# Tuning a minibinder against a GNAT family acetyltransferase

This site on a GNAT family acetyltransferase from Bacillota posed two chemical problems. A strand offered backbone groups in need of hydrogen-bond partners, while the neighbouring helix mixed hydrophobic side chains with acidic ones. A 90-residue minibinder met them with a strand and a helix of its own.

Target sequence: MGAASLTRPAKKGKLKHRAIFAIALDRKVWGKGLGRTLTEVCINCAKEAAYLQLELEVVASNQAALALYKSVGFVEYGRNPKAFLTRKGNYQETLLMRLELDSYAAK

Starting binder sequence: GLVVEMRPVDTGRSLHLFLDVSPRTGRLVLREIVVRDEFGRERTMRVPDDFEADRRLLERIIIAFSLAESKEEFVREARREIREDAEERQ

This is the structural model for those sequences.
Amino acid sequence: MGAASLTRPAKKGKLKHRAIFAIALDRKVWGKGLGRTLTEVCINCAKEAAYLQLELEVVASNQAALALYKSVGFVEYGRNPKAFLTRKGNYQETLLMRLELDSYAAK
Amino acid sequence: GLVVEMRPVDTGRSLHLFLDVSPRTGRLVLREIVVRDEFGRERTMRVPDDFEADRRLLERIIIAFSLAESKEEFVREARREIREDAEERQ
């Protein structure tokens, strides 16, 4: 009882160990390695801030992003076949992916 | 341009970094930072004059967001990081 009252709640939010990131690149900046650079920035920051899991959602047809995320250790854990409707009336599927930060090898 | 988003899950908090690439130098330019607290209130910080930001500065801003106890604390820390980075370039 008393030991719990000595611990101050310092942070808001119920799920302090999880974060989601997203990166969007205009076609003009493709081919410069920026997606990988910014992904590594987000991973390193999440580790330093003591998150345990980093999550993302990516359109299933984006093969370059999928290859990148898999190469750094993200694992698919879900799919949403009709995640959003395009203006042309087509549904796009997304993949939900997660990286366990305590097992991430930064090099 | 480019957008980087970080959201601690189920908090309502978010950070968006709006970036571009300088056509002159090929380096990243930080245009705008938008931060939202758990109460849904946002602050927008525009960064003037094509401010170039390297990987280290972006990391310090994102870490400051993750560690801040309030939106106001984040804004103060982010402004300090930007100012100190600009001074180091002299």

All structures and binding changes were computed, not measured in a laboratory. Below, substitutions and the residues making a contact belong to the binder, and the residues they touch belong to the target.

## 1. Positions 6 and 55

The first variant changed M to R at position 6 and R to E at position 55. M6 had nestled against target F21, C42 and L54, and R55 had salt-bridged E40. Predicted affinity worsened sharply, and no reliable binding arrangement emerged. Burying a charge and confronting E40 with another acid were both plausible causes.

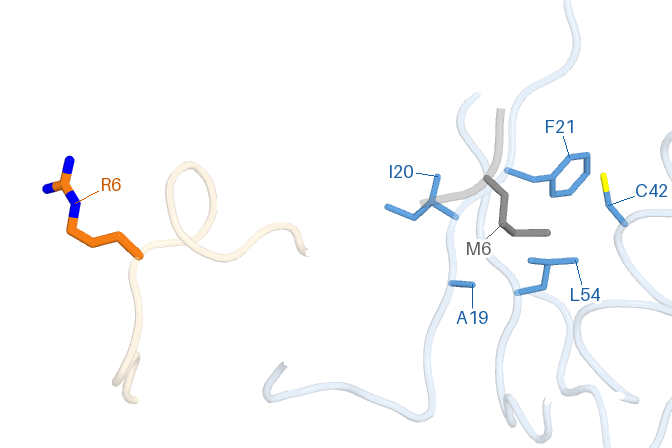
M to R at position 6, overlaid on the earlier pose, with the old side chain gray, the new one orange and target residues including F21, C42 and L54 blue. Dashes in these pictures mark polar contacts in a single prediction; the text counts only contacts that most of the models share.

## 2. Positions 5 and 59

Next came E to Q at position 5, beside target A22, and E to L at position 59, against V41 and C45. Modelled binding trailed that of the starting design. Q5 kept the same contacts, but L59 traded V41 for E48 and the binder shifted, perhaps loosening its packing elsewhere.

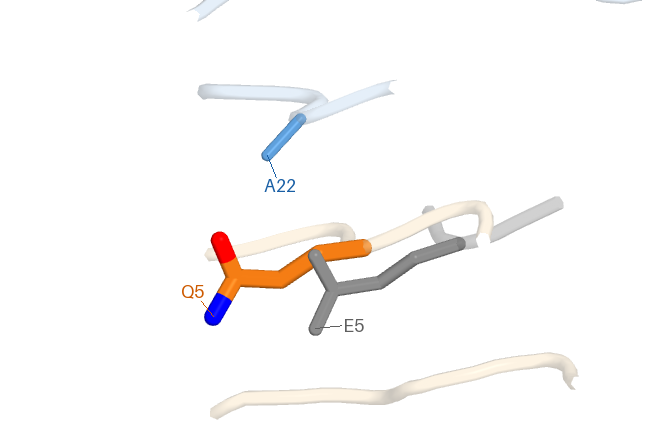
E to Q at position 5, with target A22.

## 3. Positions 2 and 5

L to I at position 2, which touched target L25, V29 and L34, accompanied E to R at position 5, beside A22. This variant was predicted to bind far more tightly and became the current lead. The binder shifted: I2 kept L25 and V29, R5 kept its backbone bond, V4 gained I23 and D10 gained K16. Better strand seating may have helped, though neither substitution was tested alone.

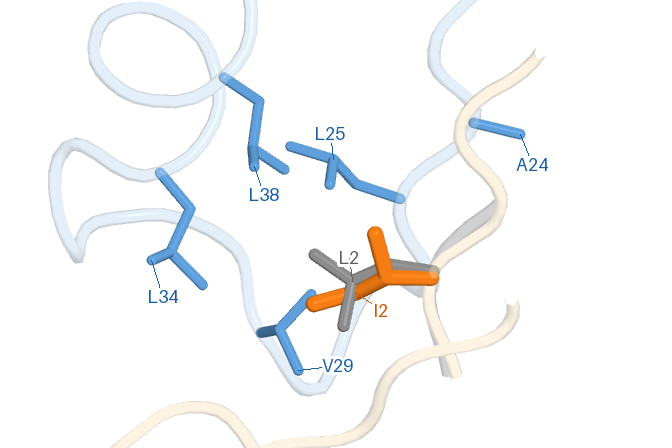
L to I at position 2, with target L25, V29 and L34.

## 4. Positions 1, 21 and 63

This variant combined G to L at position 1, V to E at position 21 and I to Y at position 63. G1 had bonded to target D26, V21 had touched V29, and I63 had touched C45 and E48. Computed binding deteriorated greatly. E21 formed a salt bridge with K32, but that apparently could not offset lost hydrophobic packing, including M6 against C42.

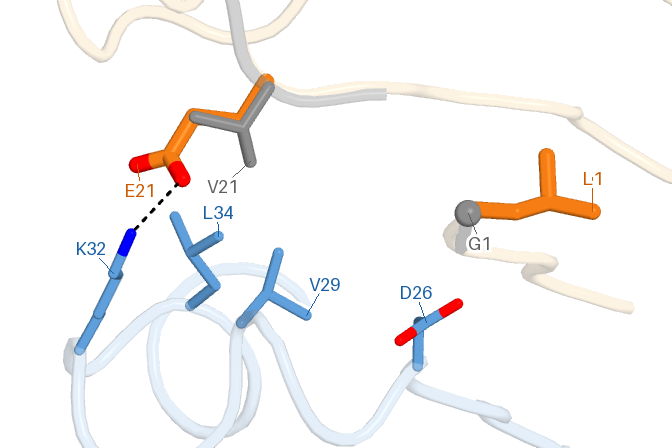
G to L at position 1 and V to E at position 21, with target D26, V29 and K32.

## 5. Positions 4 and 5

V to F at position 4, against target I23 and L38, came with R to Y at position 5, paired with A22. Against the current lead, the variant was predicted to lose. F4 exchanged L38 for C42, while M6 lost F21 and R55 lost its salt bridge, suggesting crowding between strand and helix.

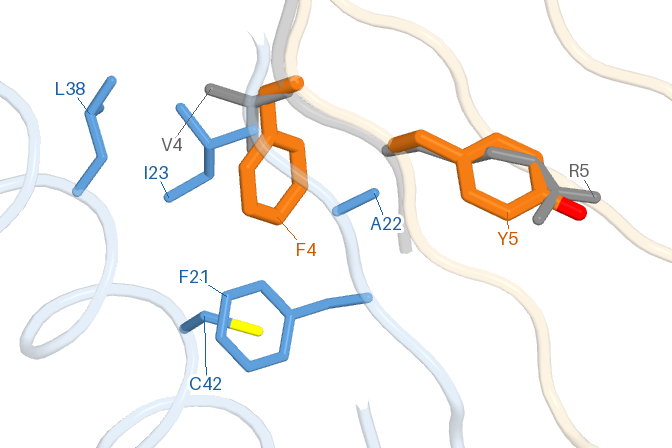
V to F at position 4 and R to Y at position 5, with target A22, I23, L38 and C42.

## 6. Positions 5, 7 and 67

The substitutions were R to Y at position 5, R to Q at position 7 and L to M at position 67, which had contacted target A22, I20 and A49, respectively. Expected affinity worsened. Y5 reached S5 and Q7 reached T7, but M67 only grazed A49 and V4 lost I23, possibly outweighing those gains.

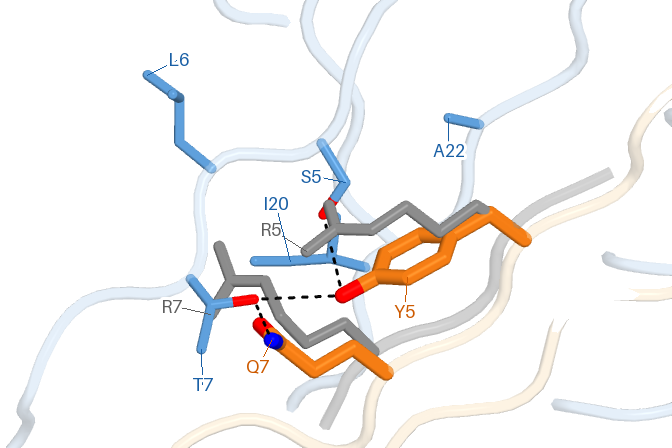
R to Y at position 5 and R to Q at position 7, with target S5, T7, I20 and A22.

## 7. Positions 10, 28 and 63

D to T at position 10, beside target L15 and K16, joined L to F at position 28, against L34, and I to E at position 63, against C45 and E48. Predicted binding fell far behind the current lead's. The model could not place the binder reliably, so repulsion between E63 and target E48 remained a guess.

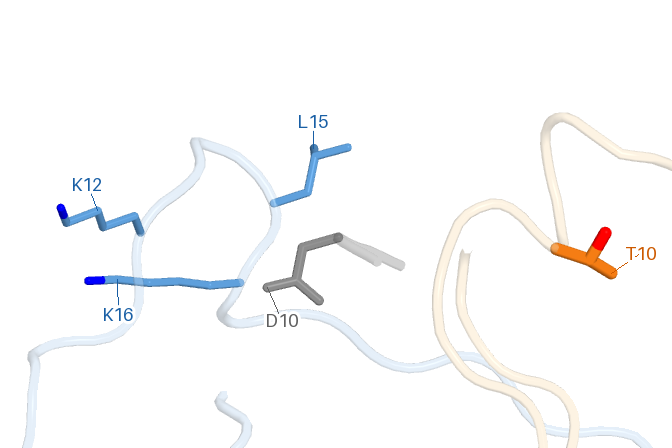
D to T at position 10, overlaid on the earlier pose, with target K12, L15 and K16.

## 8. Positions 7 and 19

R to D at position 7, paired with target I20, accompanied L to A at position 19, against L38. The variant was modelled to bind much more loosely. The binder shifted, D7 added bonds to S5, and A19 no longer reached L38. Shortening the leucine probably removed hydrophobic support.

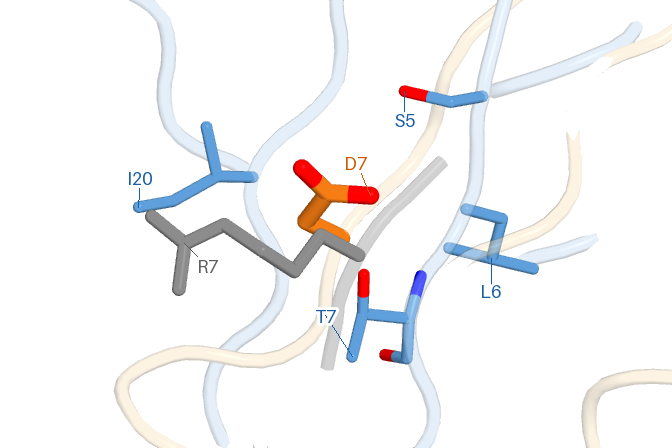
R to D at position 7, with target S5 and I20.

## 9. Positions 2, 9 and 10

This variant changed I to F at position 2, V to Q at position 9 and D to W at position 10. I2 had touched target L25 and V29, V9 had lain against L15 and R18 through I20, and D10 had met L15 and K16. Predicted binding deteriorated severely. In a shifted pose, Q9 found no stable partner and backbone bonds to A24 and D26 disappeared, suggesting that both ends of the strand had lost their anchors.

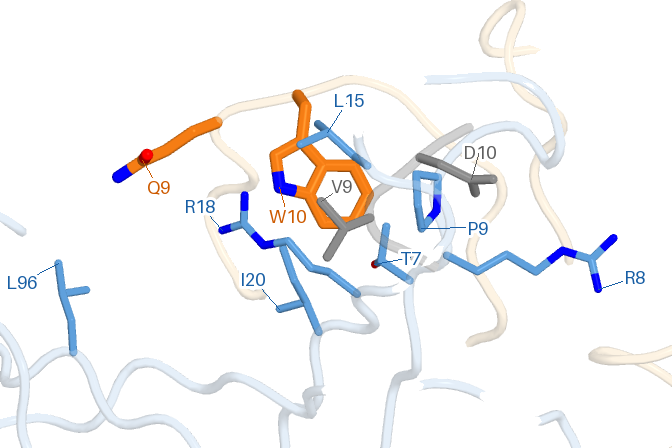
D to W at position 10 and V to Q at position 9, with the old binder overlaid on the new pose beside target P9, L15, R18 and I20.

## 10. Positions 5, 7 and 8

R to W at positions 5 and 7, paired with target A22 and I20, came with P to L at position 8, against Y51. The variant likely lost heavily to the current lead in modelled binding. The tryptophans' backbones paired instead with target A4, L6 and R8, apparently a poor replacement for the original strand pairing.

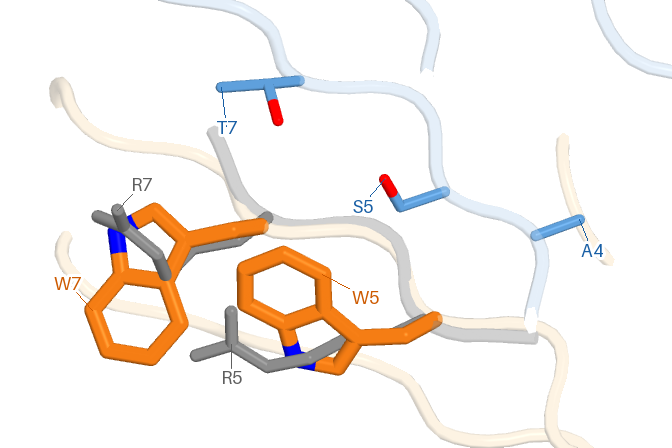
R to W at positions 5 and 7, with the old binder overlaid on the new pose beside target A4, S5 and T7.

## 11. Positions 4 and 59

V to L at position 4, against target I23 and L38, joined E to L at position 59, against V41 and C45. Computed affinity dropped steeply. L4 moved onto C42, while M6 lost both C42 and F21. As with phenylalanine, a larger residue at position 4 may have displaced the methionine.

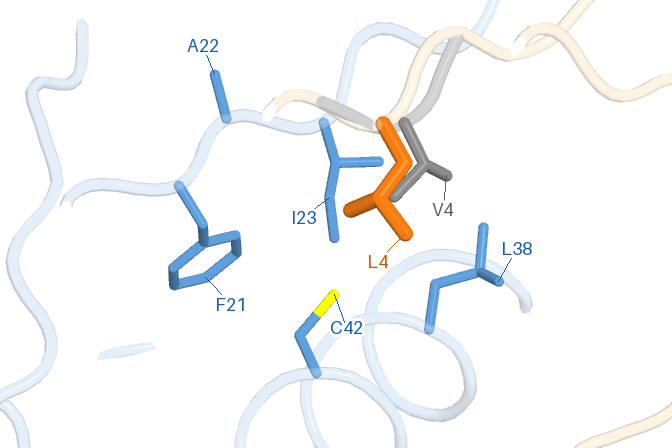
V to L at position 4, with target I23, L38 and C42.

## 12. Positions 55, 62 and 66

The binder helix received R to Q at position 55, I to E at position 62 and S to L at position 66. R55 had salt-bridged target E40, I62 had touched C45, and S66 had merely brushed A49 and Y51. Predicted binding surpassed that of the current lead, and all three were carried forward. Q55 lay against T37 and V41, E62 kept C45, and L66 covered C45, A49 and Y51. Filling that hydrophobic patch plausibly outweighed the lost salt bridge.

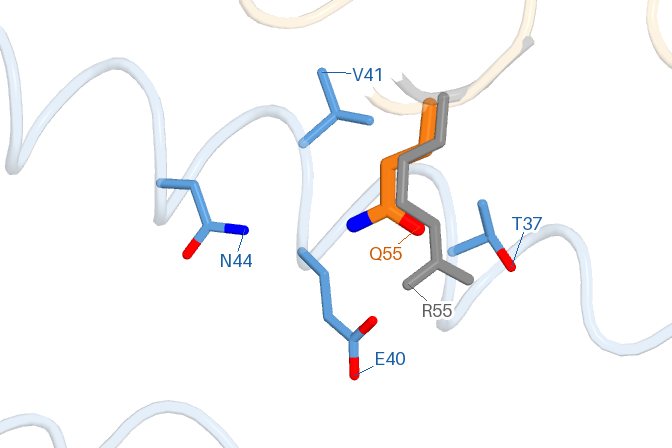
R to Q at position 55, with target T37, E40 and V41.

## 13. Positions 1, 5 and 59

G to E at position 1, bonded to target D26, accompanied R to E at position 5, beside A22, and E to R at position 59, against V41 and N44. The variant was expected to bind much like the current lead, which stayed in place. R59 moved onto C45, while E1 and E5 kept their backbone pairing, perhaps explaining the tolerance of new charges.

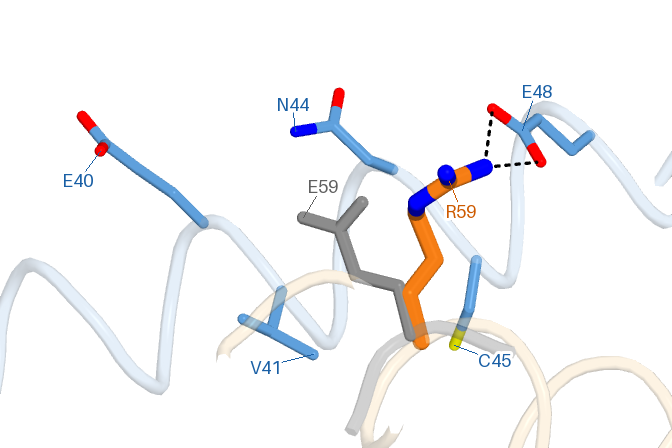
E to R at position 59, with target V41, N44 and C45.

## 14. Positions 6 and 66

M to V at position 6, against target F21, C42 and L54, came with L to Q at position 66, against C45, A49 and Y51. Modelled binding deteriorated markedly. V6 scarcely reached F21 and C42, and Q66 hydrogen-bonded to Y51 but left C45. Both substitutions probably reduced hydrophobic burial.

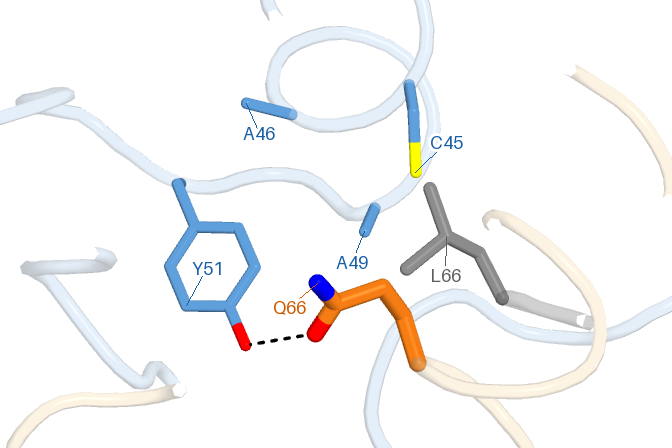
L to Q at position 66, with target C45, A49 and Y51.

## 15. Positions 1, 4 and 55

This variant changed G to K at position 1, V to W at position 4 and Q to R at position 55. G1 had bonded to target D26, V4 had touched I23 and L38, and Q55 had touched T37 and V41. Against the current lead, it was predicted to lose by a wide margin. R55 regained the E40 salt bridge, but W4 pressed against L38, V41 and C42, again suggesting too much bulk.

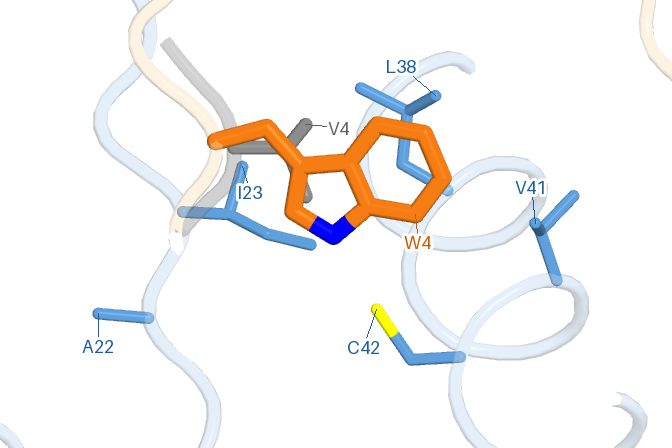
V to W at position 4, with target L38, V41 and C42.

## 16. Positions 5, 55 and 62

R to E at position 5, beside target A22, joined Q to R at position 55, against T37 and V41, and E to L at position 62, against C45. Predicted affinity improved, making this the current lead. E5 kept its backbone bond, R55 salt-bridged E40 and L62 rested on C45. Charge pairing and a nonpolar partner for the cysteine may both have contributed.

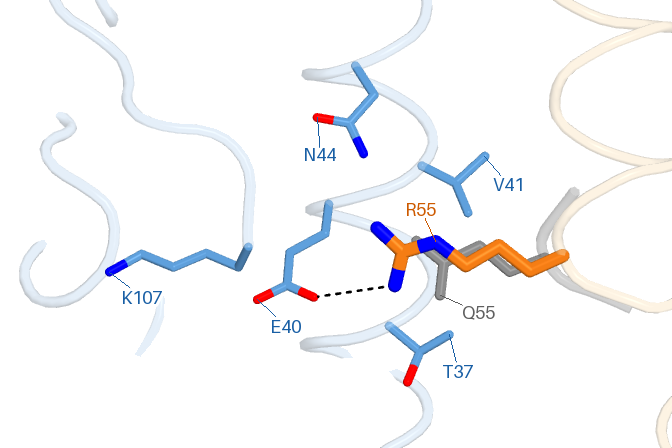
Q to R at position 55, with target T37, E40 and V41.

## 17. Positions 9 and 55

V to L at position 9, against target L15 and R18 through I20, accompanied R to M at position 55, against E40 and V41. Computed binding resembled that of the current lead, which was retained. L9 kept every partner except A19, and M55 lay against T37, L38 and V41, where hydrophobic contact perhaps compensated for the salt bridge.

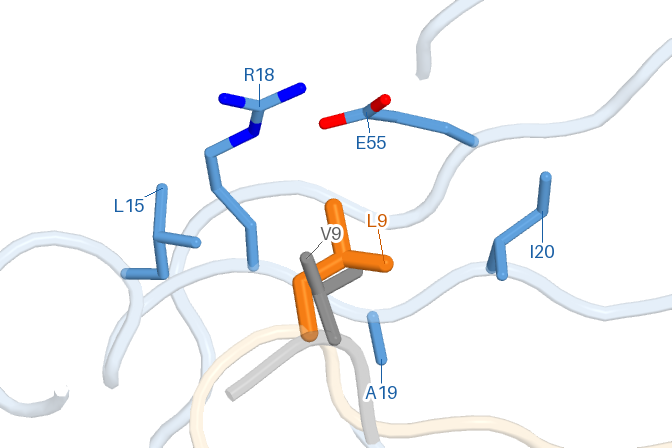
V to L at position 9, with target L15, R18, A19 and I20.

## What this target wanted from a binder

Variant 16 was the best overall, with far better predicted binding than the start. Its net substitutions were L to I at position 2, I to L at position 62 and S to L at position 66.

Final binder sequence: GIVVEMRPVDTGRSLHLFLDVSPRTGRLVLREIVVRDEFGRERTMRVPDDFEADRRLLERILIAFLLAESKEEFVREARREIREDAEERQ

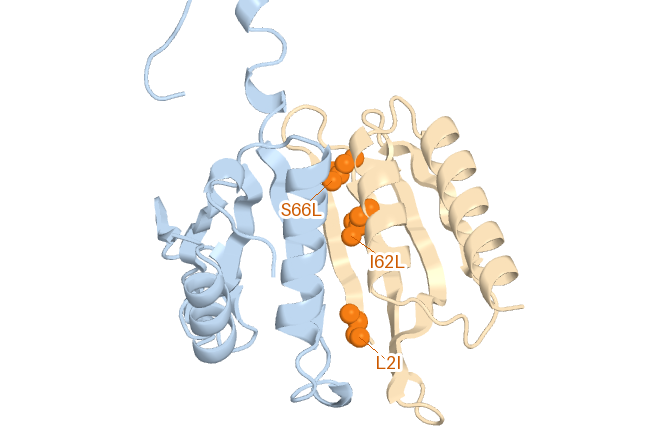
The final complex, with the target pale blue, the binder pale orange and side chains that differ from the start as orange spheres.

The predictions favored a binder strand whose backbone, at positions 1, 3, 5, 7 and 9, paired with target D26, A24, A22, I20 and R18. Hydrophobic side chains of fitting size supported it: isoleucine at 2, compact valine at 4, long methionine at 6 and valine or leucine at 9. Position 5 accepted either charge.

Against the target's helices, they favored nonpolar residues at binder positions 19, 21, 62, 63, 66 and 67, especially around target C45, A49 and Y51. Arginine at 55 complemented target E40, although that salt bridge appeared dispensable.

They disfavored variants with extra bulk at 4, a short or charged residue at 6, aromatics at 5, or polar residues at 9, 21 and 63. Because every variant combined substitutions, these preferences remained inferences from recurring outcomes and modelled contacts.